The target was a nuclear transport factor 2 family protein from Aliidiomarina. The site on it combined strands, short helical stretches and loops, with acidic patches and exposed hydrophobic side chains set among many small polar residues. The binder was an antibody Fv, numbered here sequentially along each chain. Every structure and every effect on binding described below was computed, not measured.

Target sequence: MRKVLGTLFFVIAISSHAYADTPDSAGAKAAVDHFLYGASINDAQIHGAFWADDLTYTSSRGTRFGRAELMSGMQGTTPIAEDQVTTWFSAEDVELKTYGETVIVNFTLISKNTDGDVIGRHYNSGVLVFRDNRWQAVNWNATAAAN

Starting design: VH: QVQLQQSDAELVKPGASVKISCKASGYTSTSKEIHWAKQKPEQGLEWIGYIKLKTGGTKYNEKFKGKATLTADKSSSTAYMQLNSLTSEDSAVYFCKRSNFKHWGQGTTLTVSS VL: DIQMTQSPASLSVSVGETVTITCRASENINDQLAWYQQKQGKSPQLLVYAASSLADGVPSRFSGSGSGTQYSLKINSLQSEDFGSYYCQHYLLLPLTFGGGTRLEIK

Predicted complex (target, then binder):
Amino acid sequence: MRKVLGTLFFVIAISSHAYADTPDSAGAKAAVDHFLYGASINDAQIHGAFWADDLTYTSSRGTRFGRAELMSGMQGTTPIAEDQVTTWFSAEDVELKTYGETVIVNFTLISKNTDGDVIGRHYNSGVLVFRDNRWQAVNWNATAAAN
Amino acid sequence: QVQLQQSDAELVKPGASVKISCKASGYTSTSKEIHWAKQKPEQGLEWIGYIKLKTGGTKYNEKFKGKATLTADKSSSTAYMQLNSLTSEDSAVYFCKRSNFKHWGQGTTLTVSS
Amino acid sequence: DIQMTQSPASLSVSVGETVTITCRASENINDQLAWYQQKQGKSPQLLVYAASSLADGVPSRFSGSGSGTQYSLKINSLQSEDFGSYYCQHYLLLPLTFGGGTRLEIK
């Protein structure tokens, strides 16, 4: 912060920052976390904001589709009140590889019931690009974890 | 190992009330929801609601509000379901279960005989 | 509430045959679907969760599939111990609802 007459510690200017809107790996991780919250409450706006218009999605069932097909199942939905949610999604073992305005993300998608029991695991791999002042997913794969 | 032990079968008259118990035992470290379901031979399974053993918090299927009342005894890890104003439509097998899909009680048969 | 439409209501098949039971949800349930087997006089037992994940100890002749609103349970090489009733259940949100069930009889 100030070195003038100061003795030992420097105080760096206090920071106020929004990680989700920054073109770095912290912003990309924040975008993933927000997406998983939106998925947990079945919020079509949060869910849809994560996907790029040019998305390619490959499902754990071996199907492949784009954003329009992915989002068609959510037409007319409303968010689930949090006390009605039965399954919460989170990311564990998150790894991010940054290549300029592109991030490759890998994580284990953890599904938990309201008692905290793990009821599902899926390996997720995706490509995010920083575009239109936000991180967007342009490629996504999900595979059920092997037992 | 999680186990859910339900109280014995009941034979009751119309208009009475009954209280069915579900005692939870076994290995776990978190607060537990105990869910209840009704099964009639021709209608299959219906979800009634749940109670959280730790807090006493409940949620009900709207179809069963006023019919079923869920309570719990935290110290004994026992959930209770009271069914009021019984009619023949309440004759069924009632199950308690955990929210994890795997652990069901053995069922309690209720017969309401006029 | 989400309606779960299960078919067929009953089925008579021989040991060794392949059986498919279907379940349609009235709206997208995001693979949050379980399948249960119930023997007469017993409680339901979990076969499949998350639409396609086989529960521990369930024989590999059972498999779940589907997505969105359309789901199936398949039993390959039916065994005599497989007769009973089968139910689907969604768990996207409260209230939880079940399919109407399928009674599987062995000829």
């Amino acid at each position: 912060m100030r070195k003038v007459l100061g003795t030992l510690f420097f105080v760096i200017a206090i920071s106020s920052h929004a990680y989700a809107d920054t073109p770095d790996s912290a912003g990309a991780k924040a975008a993933v976390d927000h997406f998983l919250y939106g998925a947990s409450i079945n919020d079509a706006q949060i869910h849809g904001a994560f996907w790029a218009d040019d998305l390619t999605y490959t499902s754990s069932r071996g199907t492949r589709f784009g954003r329009a097909e992915l989002m068609s199942g959510m037409q007319g939905t409303t968010p689930i009140a949090e006390d009605q949610v039965t399954t919460w999604f989170s990311a564990e073992d998150v790894e991010l590889k940054t290549y300029g305005e592109t991030v490759i993300v890998n994580f284990t998608l953890i599904s938990k019931n309201t008692d905290g029991d793990v009821i599902g695991r899926h390996y997720n791999s995706g490509v995010l690009v920083f575009r239109d002042n936000r991180w967007q997913a342009v490629n996504w794969n999900a595979t059920a974890a092997a037992n | 190992q999680v186990q859910l032990q339900q109280s014995d079968a009941e034979l009751v008259k119309p208009g009475a009330s009954v209280k069915i118990s579900c005692k939870a035992s076994g290995y776990t470290s978190t607060s537990k929801e105990i869910h209840w379901a009704k099964q009639k031979p021709e209608q299959g399974l219906e979800w009634i609601g749940y109670i959280k053993l730790k807090t006493g918090g409940t949620k009900y299927n709207e179809k069963f509000k006023g019919k079923a009342t869920l309570t719990a005894d935290k110290s004994s890890s026992t959930a209770y379901m009271q069914l009021n104003s019984l009619t023949s439509e309440d004759s069924a097998v009632y199950f308690c279960k955990r929210s994890n899909f795997k652990h069901w009680g053995q069922g309690t048969t209720l017969t309401v005989s006029s | 509430d989400i309606q779960m439409t299960q078919s067929p209501a009953s089925l008579s098949v021989s040991v060794g045959e392949t059986v498919t039971i279907t379940c349609r949800a009235s709206e997208n349930i995001n693979d949050q679907l379980a399948w249960y087997q119930q023997k007469q006089g017993k409680s339901p037992q979990l076969l499949v969760y998350a639409a396609s994940s086989l529960a521990d100890g369930v024989p590999s002749r059972f498999s779940g599939s589907g997505s969105g609103t359309q789901y199936s349970l398949k039993i390959n090489s039916l065994q005599s111990e497989d007769f009973g009733s089968y139910y689907c259940q969604h768990y996207l949100l409260l209230p939880l609802t079940f399919g109407g069930g399928t009674r599987l009889e062995i000829k």

In the starting model, the heavy chain faced the target segment from Asn113 to Ile119. Light-chain CDR-L3 lay against the target's Ile80, Gln84 and Thr86, while CDR-L1 reached its Arg61 and Thr87. Each step mutated the best design so far, called the working design, and was compared with it.

## Step 1: heavy-chain E33Y and light-chain Q32Y

The variant carrying heavy-chain E33Y and light-chain Q32Y was predicted to bind less tightly than the working design, and was set aside. Heavy-chain Glu33, in CDR-H1, had hydrogen-bonded to the target's Thr114, although it lay near the like charge of Asp115. Tyrosine removed that repulsion and kept a backbone bond to Asp115, but only packed against Thr114. Light-chain Tyr32, in CDR-L1, similarly exchanged a hydrogen bond to target Thr87 for packing on Thr87 and Phe89. Heavy-chain Ser99 also lost its bond to target Asn113. The lost polar contacts may have outweighed the added packing, though neither mutation could be blamed individually.

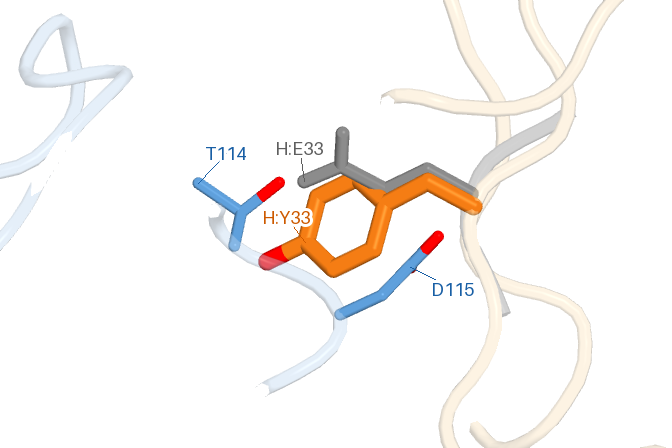
Heavy-chain E33Y beside target Thr114 and Asp115, with the old side chain gray, the new one orange and the target's residues blue. Each close-up shows one of several predicted models, with close polar atoms joined by dashes; the text follows the consensus of the predictions, so the two can differ.

## Step 2: light-chain S53F

With light-chain S53F, predicted affinity stayed about level, and the mutation was not adopted. Ser53, in CDR-L2, had made no steady contact with the target. Phenylalanine reached the target's His122 and Ala144, plausible partners for an aromatic ring. The site evidently had room for it, but the extra contact brought no clear benefit in this background.

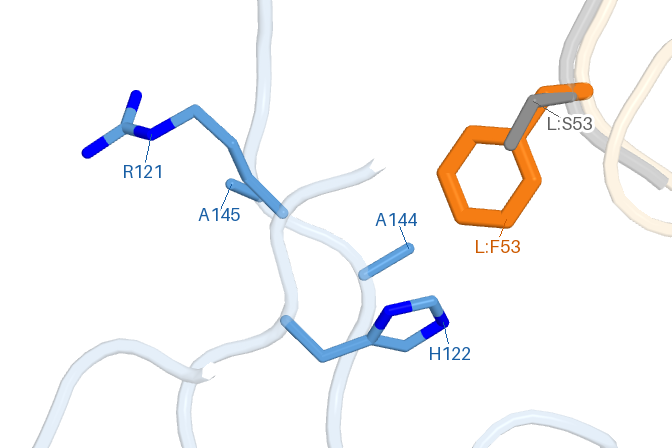
Light-chain S53F with target Arg121, His122, Ala144 and Ala145.

## Step 3: light-chain Q32R and S52Q

The computed effect of light-chain Q32R and S52Q on binding was positive, and both entered the working design. Arg32 gave up glutamine's bond to target Thr87, instead hydrogen-bonding to the backbone of Ala39 and Ser40 and packing on Phe89. Arginine suits such a spot because its long stem can lie against a ring while its tip donates bonds to carbonyl oxygens. In CDR-L2, Ser52 had only grazed target Arg61, whereas Gln52 packed against it and bonded to both Ser60 and Arg61. Longer reach at either position could have explained the gain, which came despite the loss of a backbone bond between light-chain Leu94 and target Gln84.

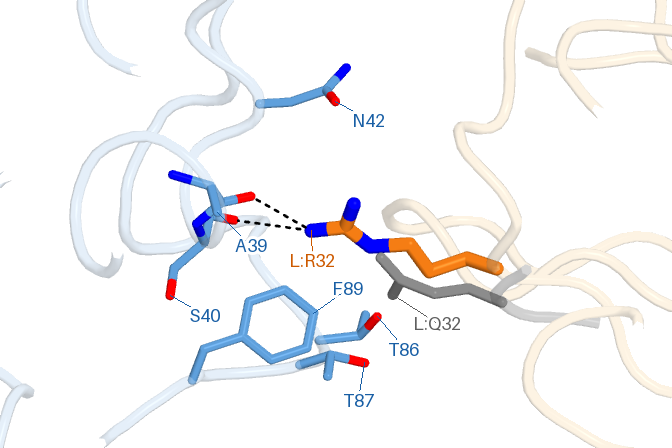
Light-chain Q32R with target Ala39, Ser40, Asn42, Thr86, Thr87 and Phe89.

## Step 4: light-chain N30L

The light-chain N30L variant was predicted to bind far less tightly than the working design, and was dropped. Asn30, in CDR-L1, had hydrogen-bonded to the target's Asn42. Leucine, similar in size but nonpolar, could only rest against it. Covering the target's amide without offering it a partner was the likely cost.

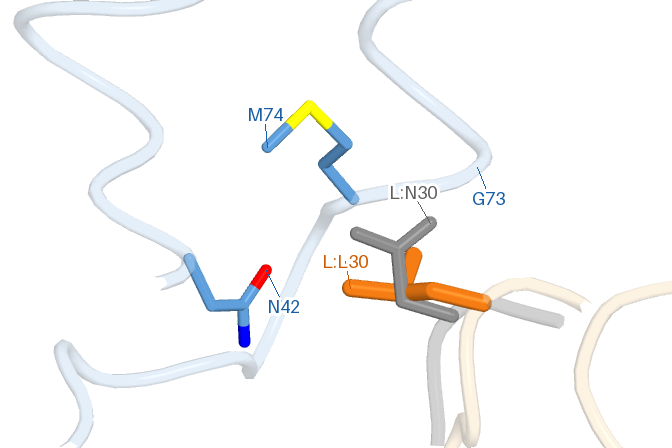
Light-chain N30L with target Asn42, Gly73 and Met74.

## Step 5: heavy-chain K32E and K59H

Heavy-chain K32E and K59H together lowered predicted affinity and were not kept. In the working design, Lys32 of CDR-H1 packed on target Asp115 and formed a salt bridge with Asp117. Glutamate made only a backbone bond to Asp115 and brought negative charge to an already acidic loop. Position 59, in CDR-H2, was by now only marginally in contact with target Gln84, whether as lysine or histidine. The charge reversal was therefore the more plausible cause, although it was not tested alone.

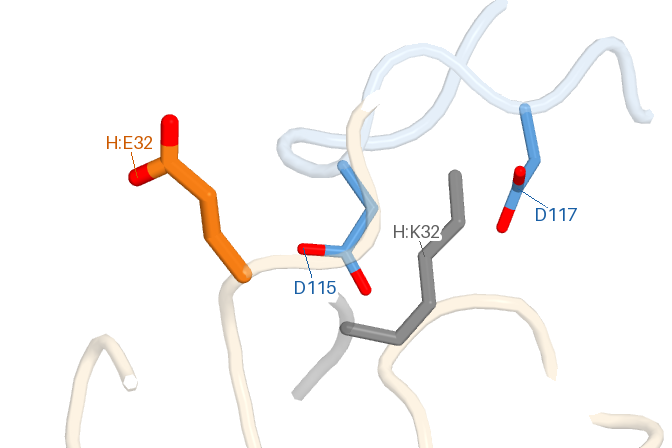
Heavy-chain K32E with target Asp115 and Asp117.

## Step 6: light-chain D56S

The modelled effect of light-chain D56S on binding was neutral, so the working design stood. Asp56, in CDR-L2, had packed against Asn147 at the end of the target chain, and the shorter serine made no lasting contact. This peripheral touch apparently contributed little.

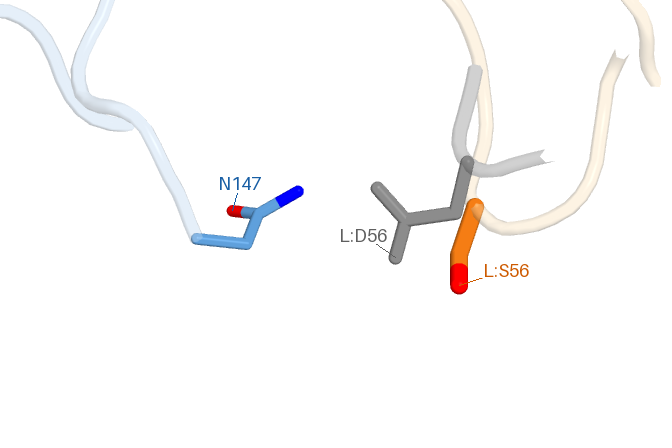
Light-chain D56S with target Asn147.

## Step 7: light-chain L92Y

The light-chain L92Y variant was expected to bind more weakly than the working design, and Leu92 was retained. This CDR-L3 leucine had packed on the target's Ile80, a natural aliphatic pairing. Tyrosine still touched Ile80 and also packed against and hydrogen-bonded to Asn42. The contacts did not explain the decline, a reminder that an added hydrogen bond need not improve a design.

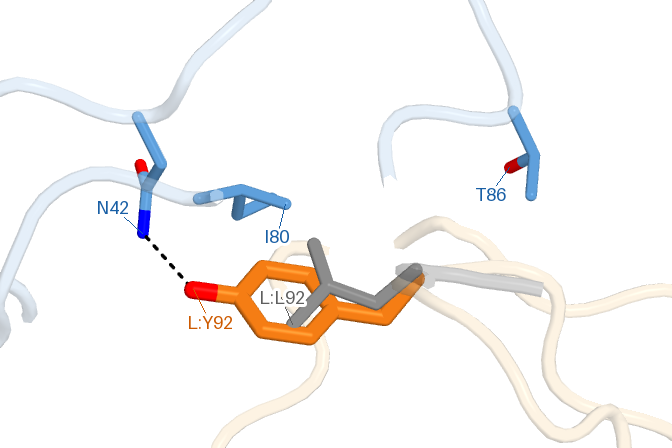
Light-chain L92Y with target Asn42, Ile80 and Thr86.

## Step 8: heavy-chain S99E

Predicted affinity fell with heavy-chain S99E, which was discarded. Ser99, in CDR-H3, had hydrogen-bonded to the target's Asn113 and Asp115. Glutamate kept a bond to Asn113 but lost the one to Asp115, placing its own carboxylate nearby. Replacing a hydrogen-bond donor with a like charge probably accounted for the loss.

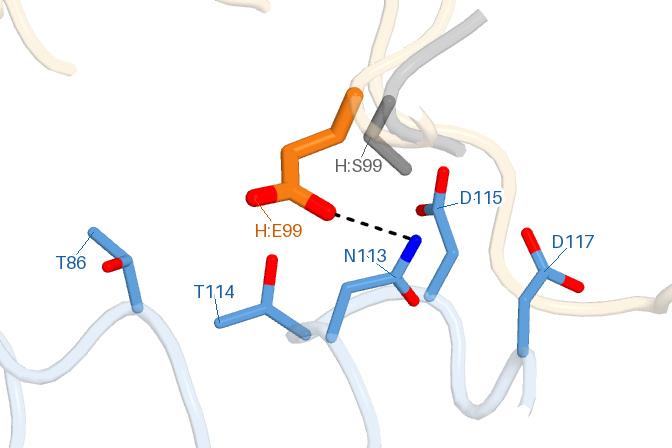
Heavy-chain S99E with target Thr86, Asn113, Thr114, Asp115 and Asp117.

## Step 9: light-chain L94W

Light-chain L94W had a positive effect on predicted binding and was carried forward. Leu94, in CDR-L3, had packed on target Thr86, and the broad indole ring extended that contact to Gln84. The heavy chain also gained hydrogen bonds, from Ser31 and the Lys32 backbone to target Asp115, and from Ser99 to target Asp117. Tryptophan may thus have helped both by covering more surface and by settling the heavy chain against the acidic loop.

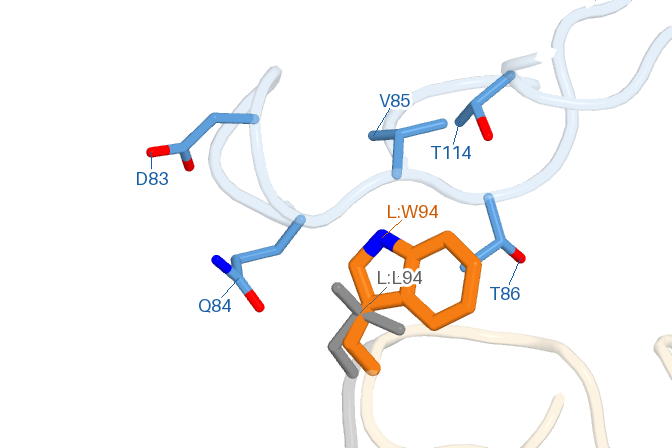
Light-chain L94W with target Asp83, Gln84, Val85, Thr86 and Thr114.

## Step 10: light-chain S53R and Y91M

The variant with light-chain S53R and Y91M was predicted to bind much less tightly than the working design, and neither mutation was kept. Ser53 had just brushed target His122, while arginine packed on Ala144 without finding a partner for its charge. In CDR-L3, Met91 preserved the backbone bond that Tyr91 had made to target Thr86. An unpaired charge or the missing ring might have been responsible, but the contacts did not account for so large a drop.

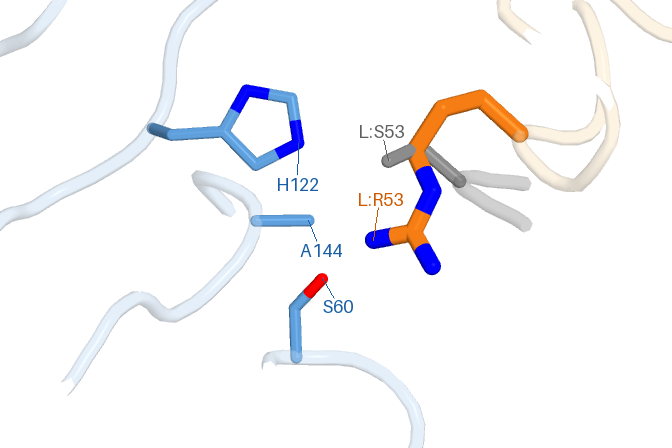
Light-chain S53R with target Ser60, His122 and Ala144.

## Step 11: light-chain N30T and S53F

Predicted affinity rose with light-chain N30T and S53F, and both joined the working design. Unlike leucine earlier, Thr30 preserved the hydrogen bond to target Asn42, and it packed against that residue as well. Phe53 replaced serine's glancing contact with packing on the target's Ser60, His122 and Ala144. Because S53F alone had been neutral in an earlier background, the gain could have come from threonine, from the ring's new surroundings, or from the combination.

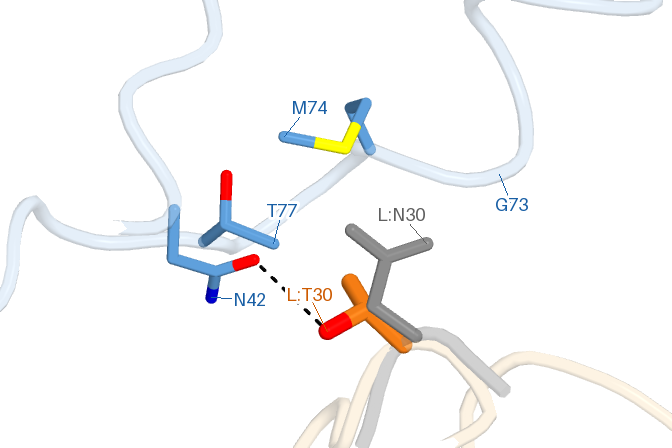
Light-chain N30T with target Asn42, Gly73, Met74 and Thr77.

## Step 12: light-chain N28T and R32L

The computed effect of light-chain N28T and R32L on binding was negative, and the pair was rejected. Asn28, in CDR-L1, had bonded to the target backbone at Gly73 and Gln75. Threonine kept the Gln75 bond and the packing on Thr77, but no longer bonded to Gly73. Leu32 lost arginine's bonds to target Ala39, Ser40 and Asn42, and scarcely reached Thr87 and Phe89. The salt bridge from heavy-chain Arg98 to target Asp117 also disappeared. Removing light-chain Arg32 looked the greater disruption, though the mutations were not separated.

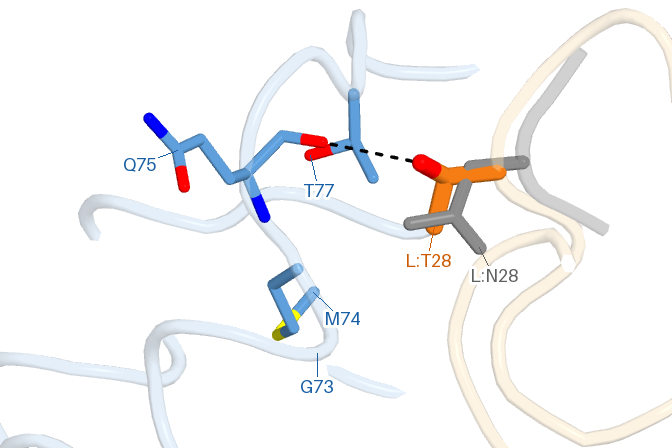
Light-chain N28T with target Gly73, Met74, Gln75 and Thr77.

## Step 13: light-chain Y91L

The light-chain Y91L variant was predicted to bind less tightly than the working design, so Tyr91 stayed. The backbone bond to target Thr86 survived, and light-chain Asp31 and Gly66 gained polar contacts with target Arg61. However, light-chain Arg32 no longer packed on target Phe89. The tyrosine ring may have supported neighboring side chains, an inference consistent with the poor showing of the variant containing Y91M.

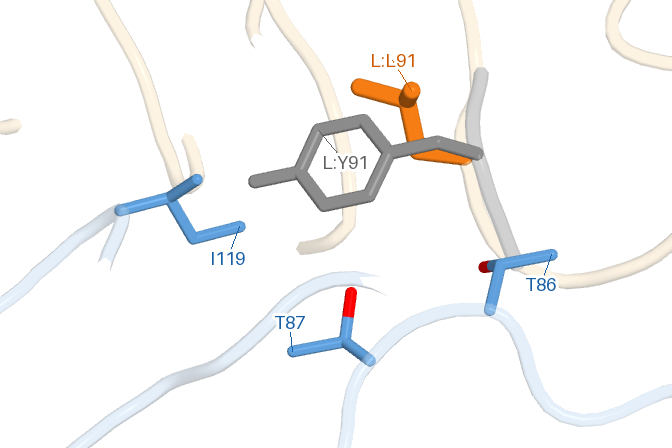
Light-chain Y91L with target Thr86, Thr87 and Ile119.

## Step 14: light-chain Q52I

Light-chain Q52I left predicted affinity about unchanged and was not adopted. By this stage Gln52 simply packed on target Arg61, and isoleucine did the same, while light-chain Asp31 and Gly66 again picked up polar contacts with that arginine. The glutamine amide appeared dispensable in this setting.

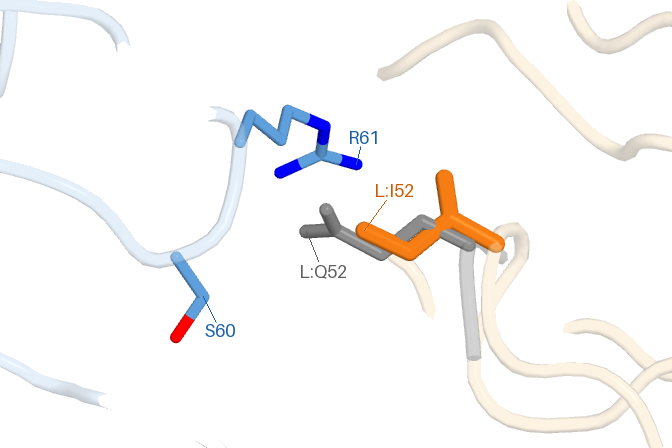
Light-chain Q52I with target Ser60 and Arg61.

## The resulting design

The best design was the one reached in step 11, carrying light-chain N30T, Q32R, S52Q, S53F and L94W with an unchanged heavy chain. It was predicted to bind far better than the starting design, and its interface was modelled with confidence.

Final design: VH: QVQLQQSDAELVKPGASVKISCKASGYTSTSKEIHWAKQKPEQGLEWIGYIKLKTGGTKYNEKFKGKATLTADKSSSTAYMQLNSLTSEDSAVYFCKRSNFKHWGQGTTLTVSS VL: DIQMTQSPASLSVSVGETVTITCRASENITDRLAWYQQKQGKSPQLLVYAAQFLADGVPSRFSGSGSGTQYSLKINSLQSEDFGSYYCQHYLLWPLTFGGGTRLEIK

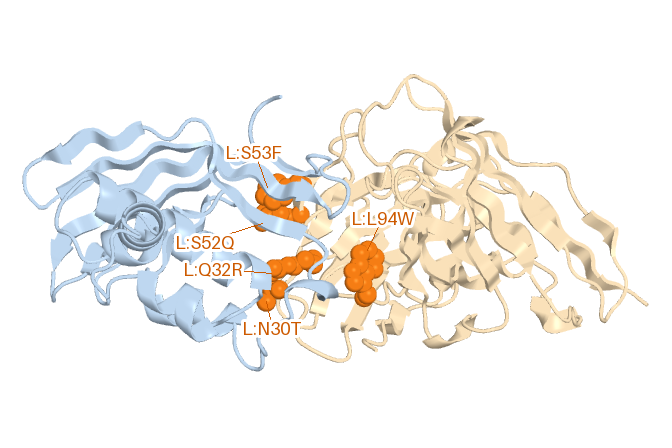
The whole final complex, with the target pale blue, the binder pale orange and side chains that differ from the start as orange spheres.

## What the target wants from a binder

At the target's acidic Asp115 and Asp117, the predictions favored positive charges and hydrogen-bond donors: heavy-chain Lys32, Arg98 and Ser99. Variants that added glutamate there fared worse. Heavy-chain Glu33 nevertheless remained, bonded to target Thr114, and heavy-chain Phe101 covered target Ile119.

Around the target's Asn42 and nearby backbone, the predictions favored polar CDR-L1 side chains: a small hydrogen-bonding residue at light-chain position 30, arginine at 32 and asparagine at 28. Leucine was best avoided at 30, and probably at 32.

Ring size paid off selectively. The favored light chain had tryptophan at 94 over target Gln84 and Thr86 and tyrosine at 91, but leucine rather than tyrosine at 92, against target Ile80. Phenylalanine at light-chain position 53 fitted against target His122 and Ala144, though it helped only as part of a pair, if at all. Light-chain positions 52 and 56 tolerated the alternatives tried with little predicted consequence.